# Side-chain swaps in an antibody Fv against a DUF2190 family protein

The target was a DUF2190 family protein from an Alphaproteobacteria bacterium, possibly a single domain of it: MAYQLNLFPANTSLADIAQFASNKLAVSGNLLCAFGIKSDSGQPVNWMAFETGAAAGNEVRFVPTGDAAPDGFTKIGAGEFAIDGATVFLTAFYK

The starting Fv, with each chain numbered sequentially: VH: QVQLVQSGAEVKKPGASVKVSCETSGYSFTNSIISWVRQAPGHGLEWMGWIFVPEDLSNYAQKLQGRVTMTTDTSTSTAYMELRSLRSDDTAVYYCARLHLDIIALEYWGQGTLVTVSS VL: DIQMTQSPSSVSASVGDRVTITCRASQGISSQLAWFQHKPGKAPKLLIYAASNLLSGVPSRFSGSGSGTDFTLTISSLQPEDFATYYCQQNYDNLGTFGQGTRLEIK

Predicted structure:
């Protein structure tokens, strides 16, 4: 089993999630998945799973899915997130 | 209303395997994270691993890698923990626990399963 | 990977005493810390989540504080049913490991 799972408390900002992912990627492998699940009260909960292995990079950014990749970044994947009470579709990139 | 009911006590010999079940009710099993925790006599609580049911992902404590497998059966809302190549220091009470997703803490616990490993 | 260290390992106290148990993380965990009470023959019981939030149904004599690396569980006036072992658990990284426990005994 090669995954680490992180859940983010309600109202964690996208900037904080990106910073966490950036720190994690610097010591871990690739980001596997990032989408919300429903909590016991029906609220969306954001989560990420990181495949363990050699570090792939040290900075993660999220952009709206369909937007241009940031210069110098490699795509990880895309998913839906619950940010500020809305479902948003984001693509994750690393460098 | 949330309930986790574990299988009964087991007595095993060294080298055998044990599979403990954890039948759940009162919540959505498919949106669950189930952790397994044990306590050997005279010792503290030891995290063994978790299974993230939505994506069938798992992670195990490093000291147990290669000896433990955690699985689920969604049709019966049941989680399983199998520990292989048992040793006498695996004698413990084994608990399943479900993470409460609003508070991100283990609120719901099974009653515990005593596993005794003796020659 | 995050180590959780509790102090003291045990404490002897009398009914009515104020008791403080500490938990230190090997790296910052924000406020993602839970406290549990564990009595022989029973499952662990969640008391505090997110460092300071008292779970519904837990007596108000229990309180938690701290953030970052240093956390405290306080029992303001010890009752007979409070003699137990107490554990902290971090939920910041990979759903978390437990501290080694603090045994609270009758003096």
């Amino acid at each position: 089993m090669a995954y680490q799972l992180n859940l983010f408390p309600a109202n964690t900002s996208l900037a904080d999630i990106a910073q966490f992912a950036s720190n994690k990627l610097a010591v871990s492998g690739n980001l596997l998945c990032a989408f919300g699940i429903k909590s016991d009260s029906g609220q969306p909960v954001n989560w990420m799973a990181f495949e363990t292995g050699a570090a792939a990079g040290n900075e993660v950014r999220f952009v709206p899915t369909g937007d241009a990749a940031p210069d110098g970044f490699t795509k990880i994947g895309a998913g839906e997130f619950a940010i500020d009470g809305a479902t948003v579709f984001l693509t994750a990139f690393y460098k | 209303q949330v309930q986790l009911v574990q299988s009964g006590a087991e007595v095993k010999k060294p080298g055998a395997s044990v599979k403990v079940s954890c039948e759940t009710s009162g919540y959505s099993f498919t949106n669950s994270i189930i952790s397994w925790v044990r306590q050997a006599p005279g010792h503290g609580l030891e995290w063994m691993g978790w299974i993230f049911v939505p994506e069938d992902l798992s992670n195990y404590a490093q000291k147990l890698q290669g000896r433990v497998t955690m699985t689920t059966d969604t049709s019966t809302s049941t989680a399983y923990m199998e520990l292989r190549s048992l040793r006498s220091d695996d004698t413990a009470v084994y608990y399943c626990a479900r993470l409460h997703l609003d508070i991100i803490a283990l609120e719901y616990w099974g009653q515990g399963t005593l596993v005794t490993v003796s020659s | 990977d995050i180590q959780m260290t509790q102090s003291p390992s045990s404490v002897s106290a009398s009914v009515g005493d104020r008791v403080t148990i500490t938990c230190r993380a090997s790296q910052g965990i924000s406020s993602q810390l839970a406290w549990f009470q564990h009595k022989p023959g029973k499952a662990p019981k969640l008391l505090i989540y997110a460092a300071s939030n008292l779970l519904s149904g837990v007596p108000s004599r229990f309180s938690g504080s701290g953030s970052g690396t240093d956390f405290t569980l306080t029992i303001s006036s010890l009752q007979p049913e409070d003699f137990a072992t107490y554990y902290c658990q971090q939920n910041y990284d990979n759903l978390g490991t437990f501290g080694q426990g603090t045994r609270l005994e009758i003096k």

All structures and binding effects described here were computed, and none was measured.

## Round 1: heavy D102->Q and light Q32->R

The variant with heavy D102->Q and light Q32->R was predicted to bind less strongly than the starting design, which remained the current lead. In CDR-H3, heavy D102 had hydrogen-bonded to the target's S39–S41 loop. The longer glutamine gave that up and reached target Q43 instead. In CDR-L1, arginine traded contact with target P9 for a hydrogen bond to the L7 backbone. The lost loop bonds were a plausible cost, though either swap could have been responsible.

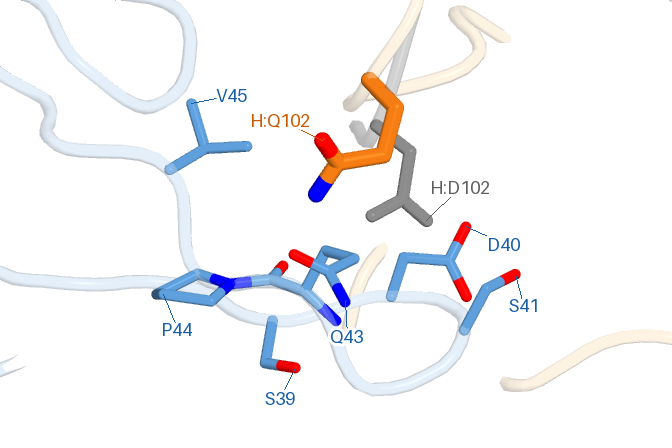
Heavy D102->Q beside target S39, D40, S41 and Q43, with the old side chain in gray, the new one in orange and target residues in blue. Throughout, dashed lines are the polar contacts of just the one model drawn; some don't hold up in repeat predictions, and the text doesn't count them.

## Round 2: light Q32->Y and N94->I

With light Q32->Y and N94->I, predicted binding deteriorated, and the current lead stood. Light N94, in CDR-L3, had hydrogen-bonded to the backbone of target L5, on the N-terminal strand. Isoleucine lay against target L5 and L7 but made no such bonds, and light L95 lost its hold on those same leucines. The tyrosine only grazed target L7 and P9. New hydrophobic contact had apparently come at the expense of existing interactions.

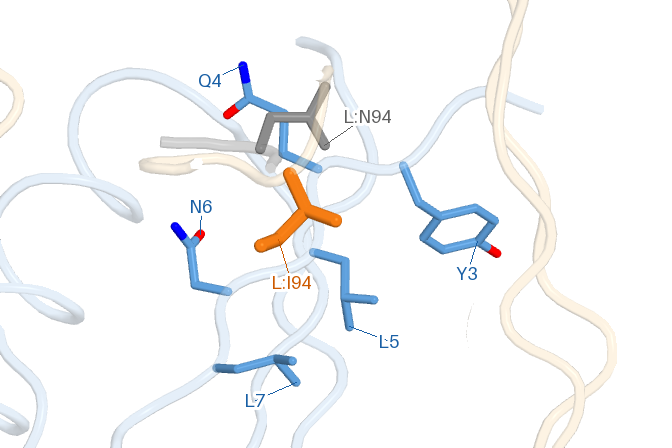
Light N94->I beside target Q4, L5 and L7.

## Round 3: heavy S28->T and N31->D

The binder was altered in CDR-H1 by heavy S28->T and N31->D. Its predicted grip tightened, and this became the current lead. Heavy N31 had merely brushed target I37 and K38, whereas aspartate, similar in size but charged, formed a salt bridge with K38. Heavy P54 also settled against that lysine. Position 28 had no steady target contact before or after, so the salt bridge was the likelier explanation.

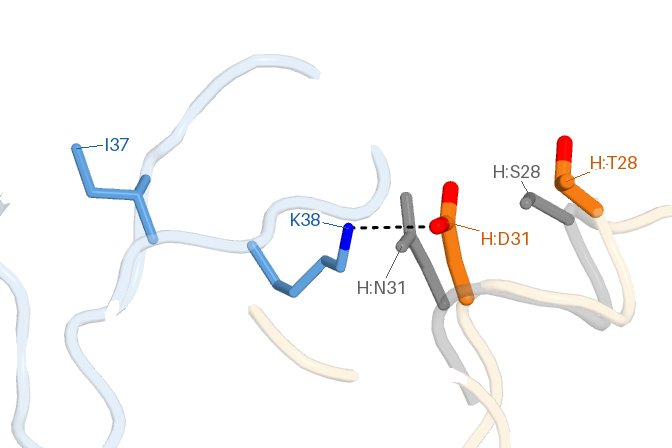
Heavy N31->D and S28->T, shown with target I37 and K38.

## Round 4: heavy R98->F and I104->V

The variant carrying heavy R98->F and I104->V seemed, in the prediction, to bind far less strongly than the current lead and was dropped. Both swaps thinned the CDR-H3 interface. Phenylalanine could not replace the salt bridge from heavy R98 to target D40. Heavy I104 had nestled among target L7, F8, P9 and V45, while valine, one carbon smaller, reached only L7.

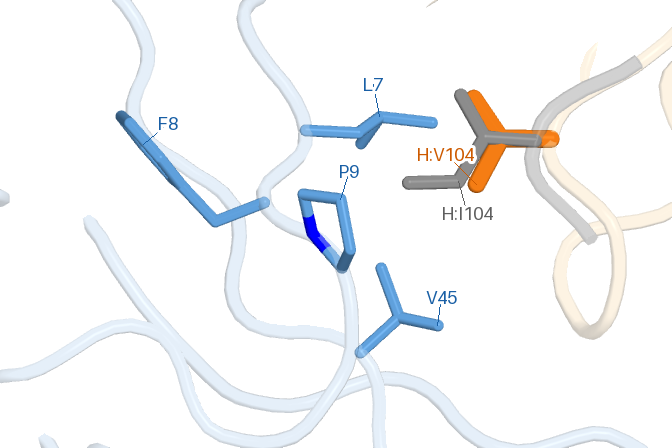
Heavy I104->V beside target L7, F8, P9 and V45.

## Round 5: heavy D102->N and light L95->Y

With heavy D102->N and light L95->Y, modelled binding fell far below the current lead, and neither swap was kept. Asparagine hydrogen-bonded to the backbone of target D40 and Q43 but lost the aspartate's bonds to S41. In CDR-L3, tyrosine abandoned the leucine's contact with target L5 and L7 for a hydrogen bond to Q4. Light N94 also lost a bond to the target L5 backbone, suggesting that the ring disturbed its neighbours.

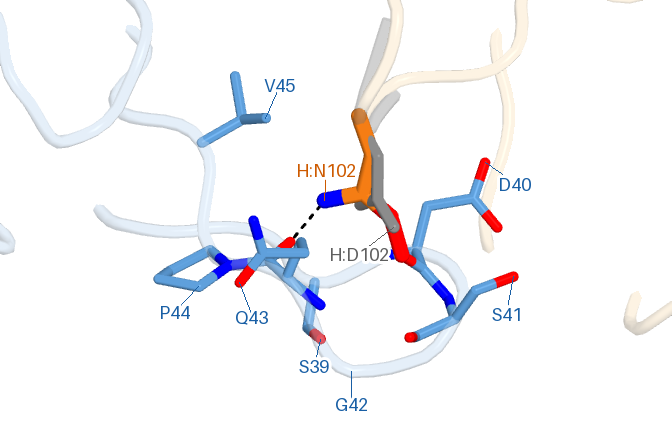
Heavy D102->N beside target D40, S41 and Q43.

## Round 6: heavy Y27->R and light L95->F

Heavy Y27->R and light L95->F were introduced together. The predicted grip loosened, leaving the current lead in place. In CDR-H1, arginine turned the tyrosine's contact with target D40 into a salt bridge, and phenylalanine still touched target L5 and L7. Elsewhere, light Q32 lost a hydrogen bond to the target L7 backbone, and heavy D102 its packing against D40. These small changes did not clearly explain the result.

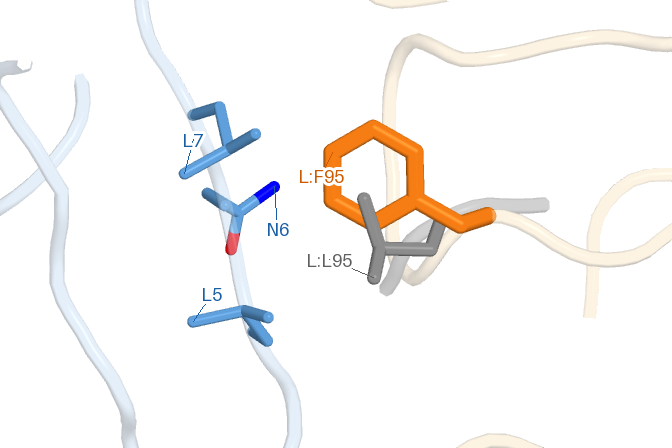
Light L95->F beside target L5, N6 and L7.

## Round 7: heavy D31->N and E55->R

The heavy D31->N and E55->R variant was expected to bind less strongly than the current lead and was set aside. Restoring asparagine removed the salt bridge to target K38. In CDR-H2, arginine rested against target W47 much as glutamate had. The result supported the value of an acid at heavy 31, although the new positive charge at heavy 55 may also have hurt.

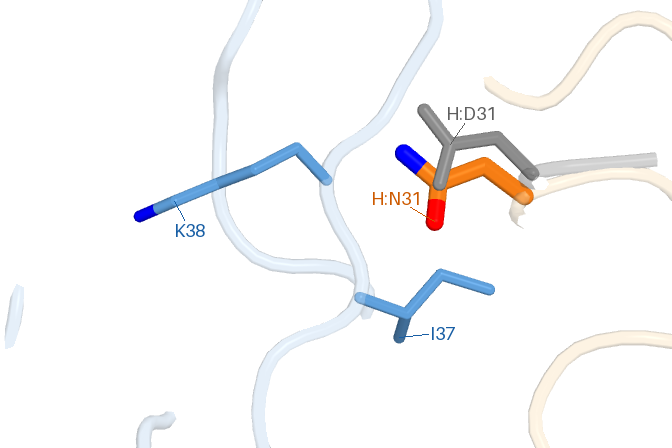
Heavy D31->N beside target I37 and K38.

## Round 8: heavy N59->F and light L95->F

With heavy N59->F and light L95->F, computed binding deteriorated sharply, so the current lead was retained. Heavy N59, in CDR-H2, had hydrogen-bonded to the backbone of target Y3. Phenylalanine kept the contact but had no polar group for the bond. This time light F95 found no steady partner, and the salt bridge from heavy D31 to target K38 also disappeared, hinting at a wider shift in the fit.

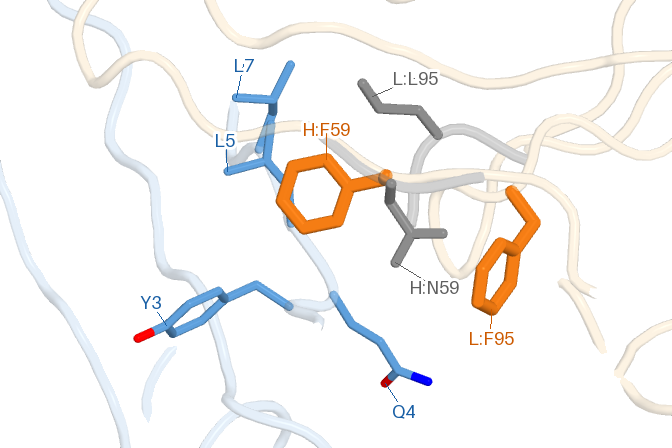
Heavy N59->F and light L95->F beside target Y3, Q4, L5 and L7.

## Round 9: heavy S58->E and L101->R

The binder received heavy S58->E and L101->R. Its modelled grip became much looser, and the pair was discarded. Heavy L101, in CDR-H3, had lain along target K38, S39 and D40, with a backbone hydrogen bond to D40. Arginine kept only contact with D40, and the salt bridges from heavy D31 to target K38 and heavy R98 to target D40 both vanished. The extra positive charge may have upset these pairings. In CDR-H2, position 58 only skimmed target Y3 either way.

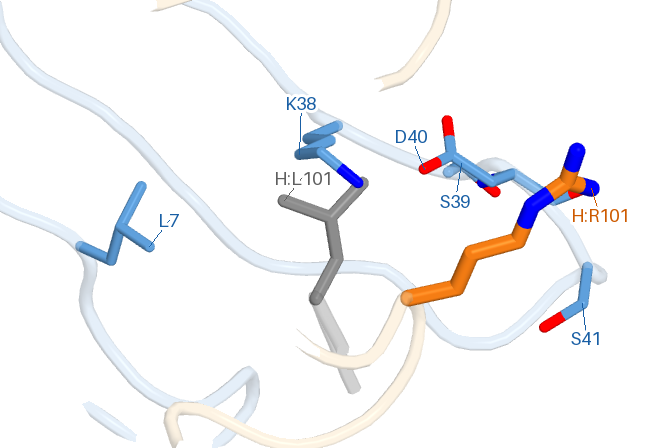
Heavy L101->R beside target K38, S39 and D40.

## Round 10: heavy D102->F and I104->M

The variant with heavy D102->F and I104->M was predicted to bind far less strongly than the current lead and went no further. The aspartate had hydrogen-bonded to target D40 and S41, and the isoleucine had fitted against L7, F8, P9 and V45. No reliable bound arrangement emerged for the variant, so the loss could not be traced to particular contacts.

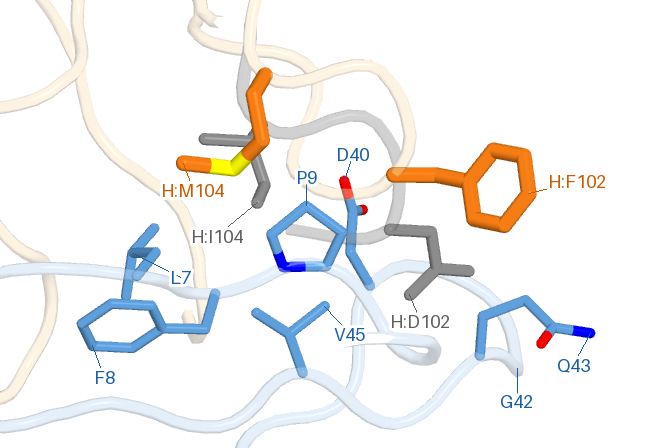
Heavy D102->F and I104->M, shown with target L7, F8, P9, D40, Q43 and V45.

## Round 11: heavy L101->Y and D102->Y

With heavy L101->Y and D102->Y, predicted binding improved, giving a new current lead. Heavy Y101 preserved the leucine's contacts with target K38–D40, including the backbone hydrogen bond, and extended to target L7. Heavy Y102 lost the aspartate's hydrogen bonds and simply leaned on target Q43. The broader reach of the ring at 101 probably outweighed that loss, though removing an acid near target D40 could also have helped.

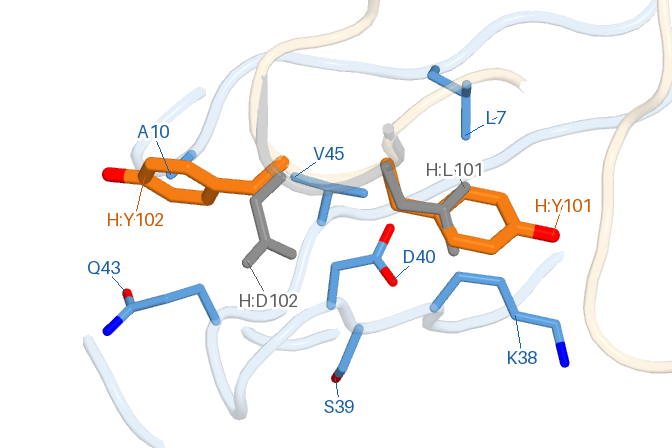
Heavy L101->Y and D102->Y beside target L7, K38, S39, D40 and Q43.

## Round 12: heavy I33->V and F52->S

Heavy I33->V and F52->S were then applied. The computed grip loosened greatly, and the current lead stayed. Heavy F52, in CDR-H2, had covered target L5, K38 and W47, whereas serine offered just a hydrogen bond to K38. In CDR-H1, valine kept contact with target L5 and added K38. Heavy E55 even gained a salt bridge to that lysine, but the new polar contacts apparently could not replace the aromatic surface.

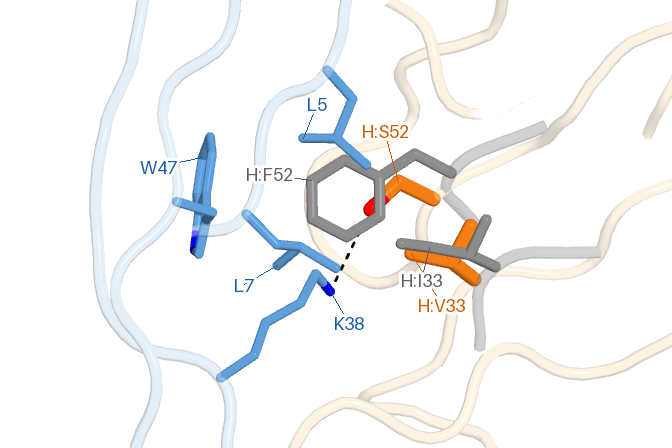
Heavy F52->S and I33->V beside target L5, L7, K38 and W47.

## Round 13: heavy P54->K and light L95->Y

The heavy P54->K and light L95->Y variant appeared, by prediction, to bind far less strongly than the current lead and was not kept. The CDR-H2 proline had rested against target K38, while the like-charged lysine hardly touched it. Target K38 also switched its salt bridge from heavy D31 to E55. Light Y95 again left target L5 and L7 for Q4, so both swaps plausibly cost useful packing.

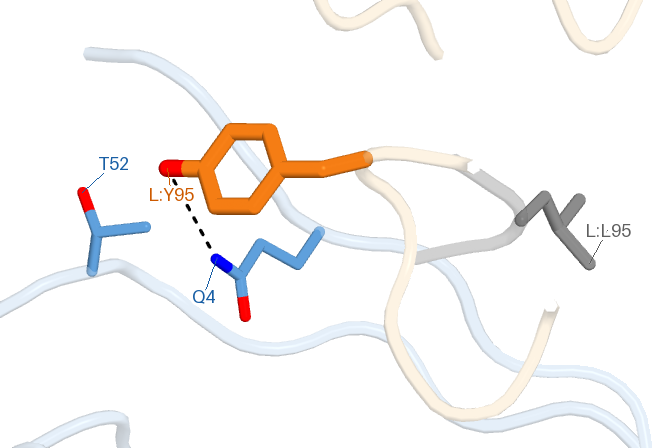
Light L95->Y with target Q4 and T52, the old binder laid onto the new pose.

## Round 14: heavy V53->I and Y102->D

With heavy V53->I and Y102->D, modelled binding improved, and the variant became the current lead. Where tyrosine had only touched target Q43, aspartate hydrogen-bonded to S39, S41 and the backbone from D40 to Q43. A short carboxylate suits a loop offering hydroxyl and backbone amide donors, and this probably outweighed its closeness to the negative target D40. Position 53, in CDR-H2, made no steady contact with either side chain, though an indirect effect remained possible.

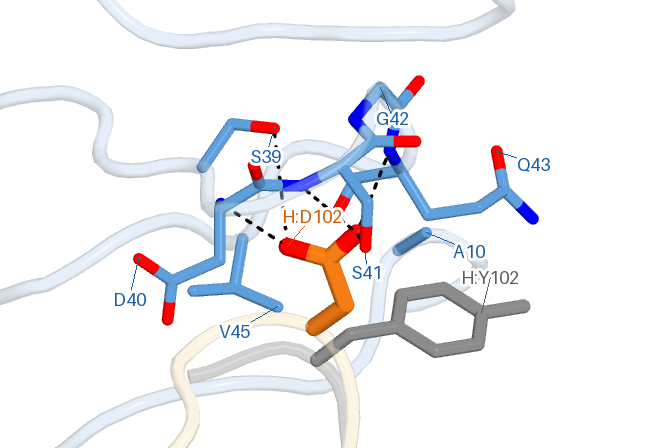
Heavy Y102->D beside the target loop from S39 to Q43.

## Round 15: heavy D102->L and light Y92->R

The binder was changed by heavy D102->L and light Y92->R. Its predicted grip slackened markedly, and the current lead held. Leucine, whose side chain cannot hydrogen-bond, retained only contact with target Q43. In CDR-L3, arginine kept the tyrosine's backbone bond to target N6 and its contact with F20. The contacts therefore pointed mainly to the lost loop bonds, although the swaps were not separated.

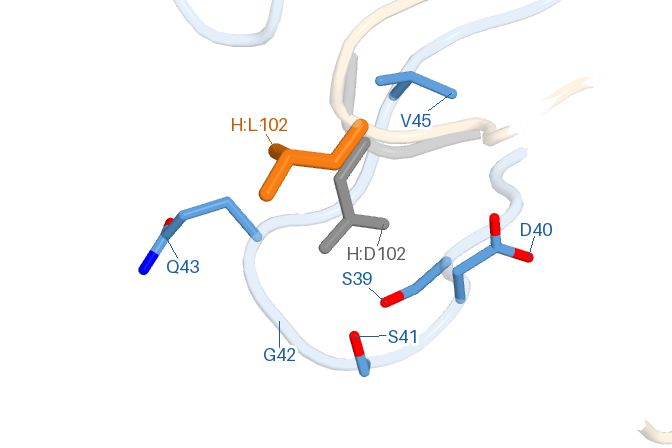
Heavy D102->L beside target S39, D40, S41, G42 and Q43.

## Round 16: heavy N59->R and R98->Y

The variant with heavy N59->R and R98->Y was computed to bind far less strongly than the current lead and was dropped. Heavy R59 preserved the hydrogen bond to the target Y3 backbone and added contact with Q4, although heavy W50 lost touch with Y3. Heavy Y98 replaced the salt bridge to target D40 with a hydrogen bond. As in round 4, losing that charge pair was a likely cost.

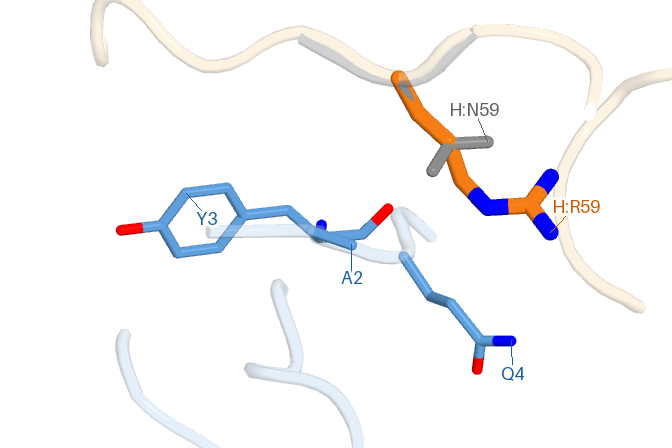
Heavy N59->R beside target A2, Y3 and Q4.

## The final design

The best design came from round 14 and was predicted to bind far better than the start, with a confidently modelled interface. It carried heavy S28->T, N31->D, V53->I and L101->Y, with aspartate restored at heavy 102 and the light chain unchanged.

Its sequence was: VH: QVQLVQSGAEVKKPGASVKVSCETSGYTFTDSIISWVRQAPGHGLEWMGWIFIPEDLSNYAQKLQGRVTMTTDTSTSTAYMELRSLRSDDTAVYYCARLHYDIIALEYWGQGTLVTVSS VL: DIQMTQSPSSVSASVGDRVTITCRASQGISSQLAWFQHKPGKAPKLLIYAASNLLSGVPSRFSGSGSGTDFTLTISSLQPEDFATYYCQQNYDNLGTFGQGTRLEIK

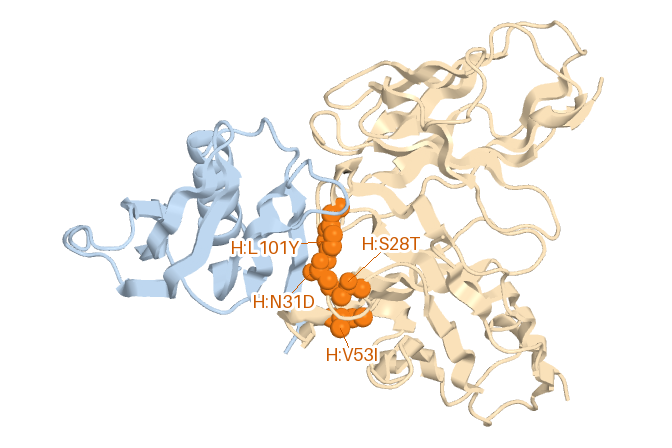
The whole final complex, with the target in pale blue, the binder in pale orange and side chains that differ from the start as orange spheres.

## What the predictions favored

Around target K38–Q43, the predictions favored matched charges and hydrogen bonds: an acid at heavy 31 for K38, arginine at heavy 98 for D40, and aspartate at heavy 102 for the loop's donors. Tyrosine at heavy 101 linked this region to target L7.

Along the target's N-terminal strand and nearby V45 and W47, they favored close hydrophobic packing from heavy I33, W50, F52 and I104 and light L95, with heavy N59 and light Q32, Y92 and N94 bonding to the strand's backbone. Light Y92 also met target F20, and light D93 paired with K24.

Because swaps came in pairs, single-residue conclusions remained inferences. The predictions argued against rings at light 95 or heavy 98, smaller side chains at heavy 52 or 104, and positive charges at heavy 54 or 101, near target K38. Replacing heavy D102 accompanied a predicted gain only when heavy Y101 arrived with it, and the best design kept that tyrosine and the aspartate side by side.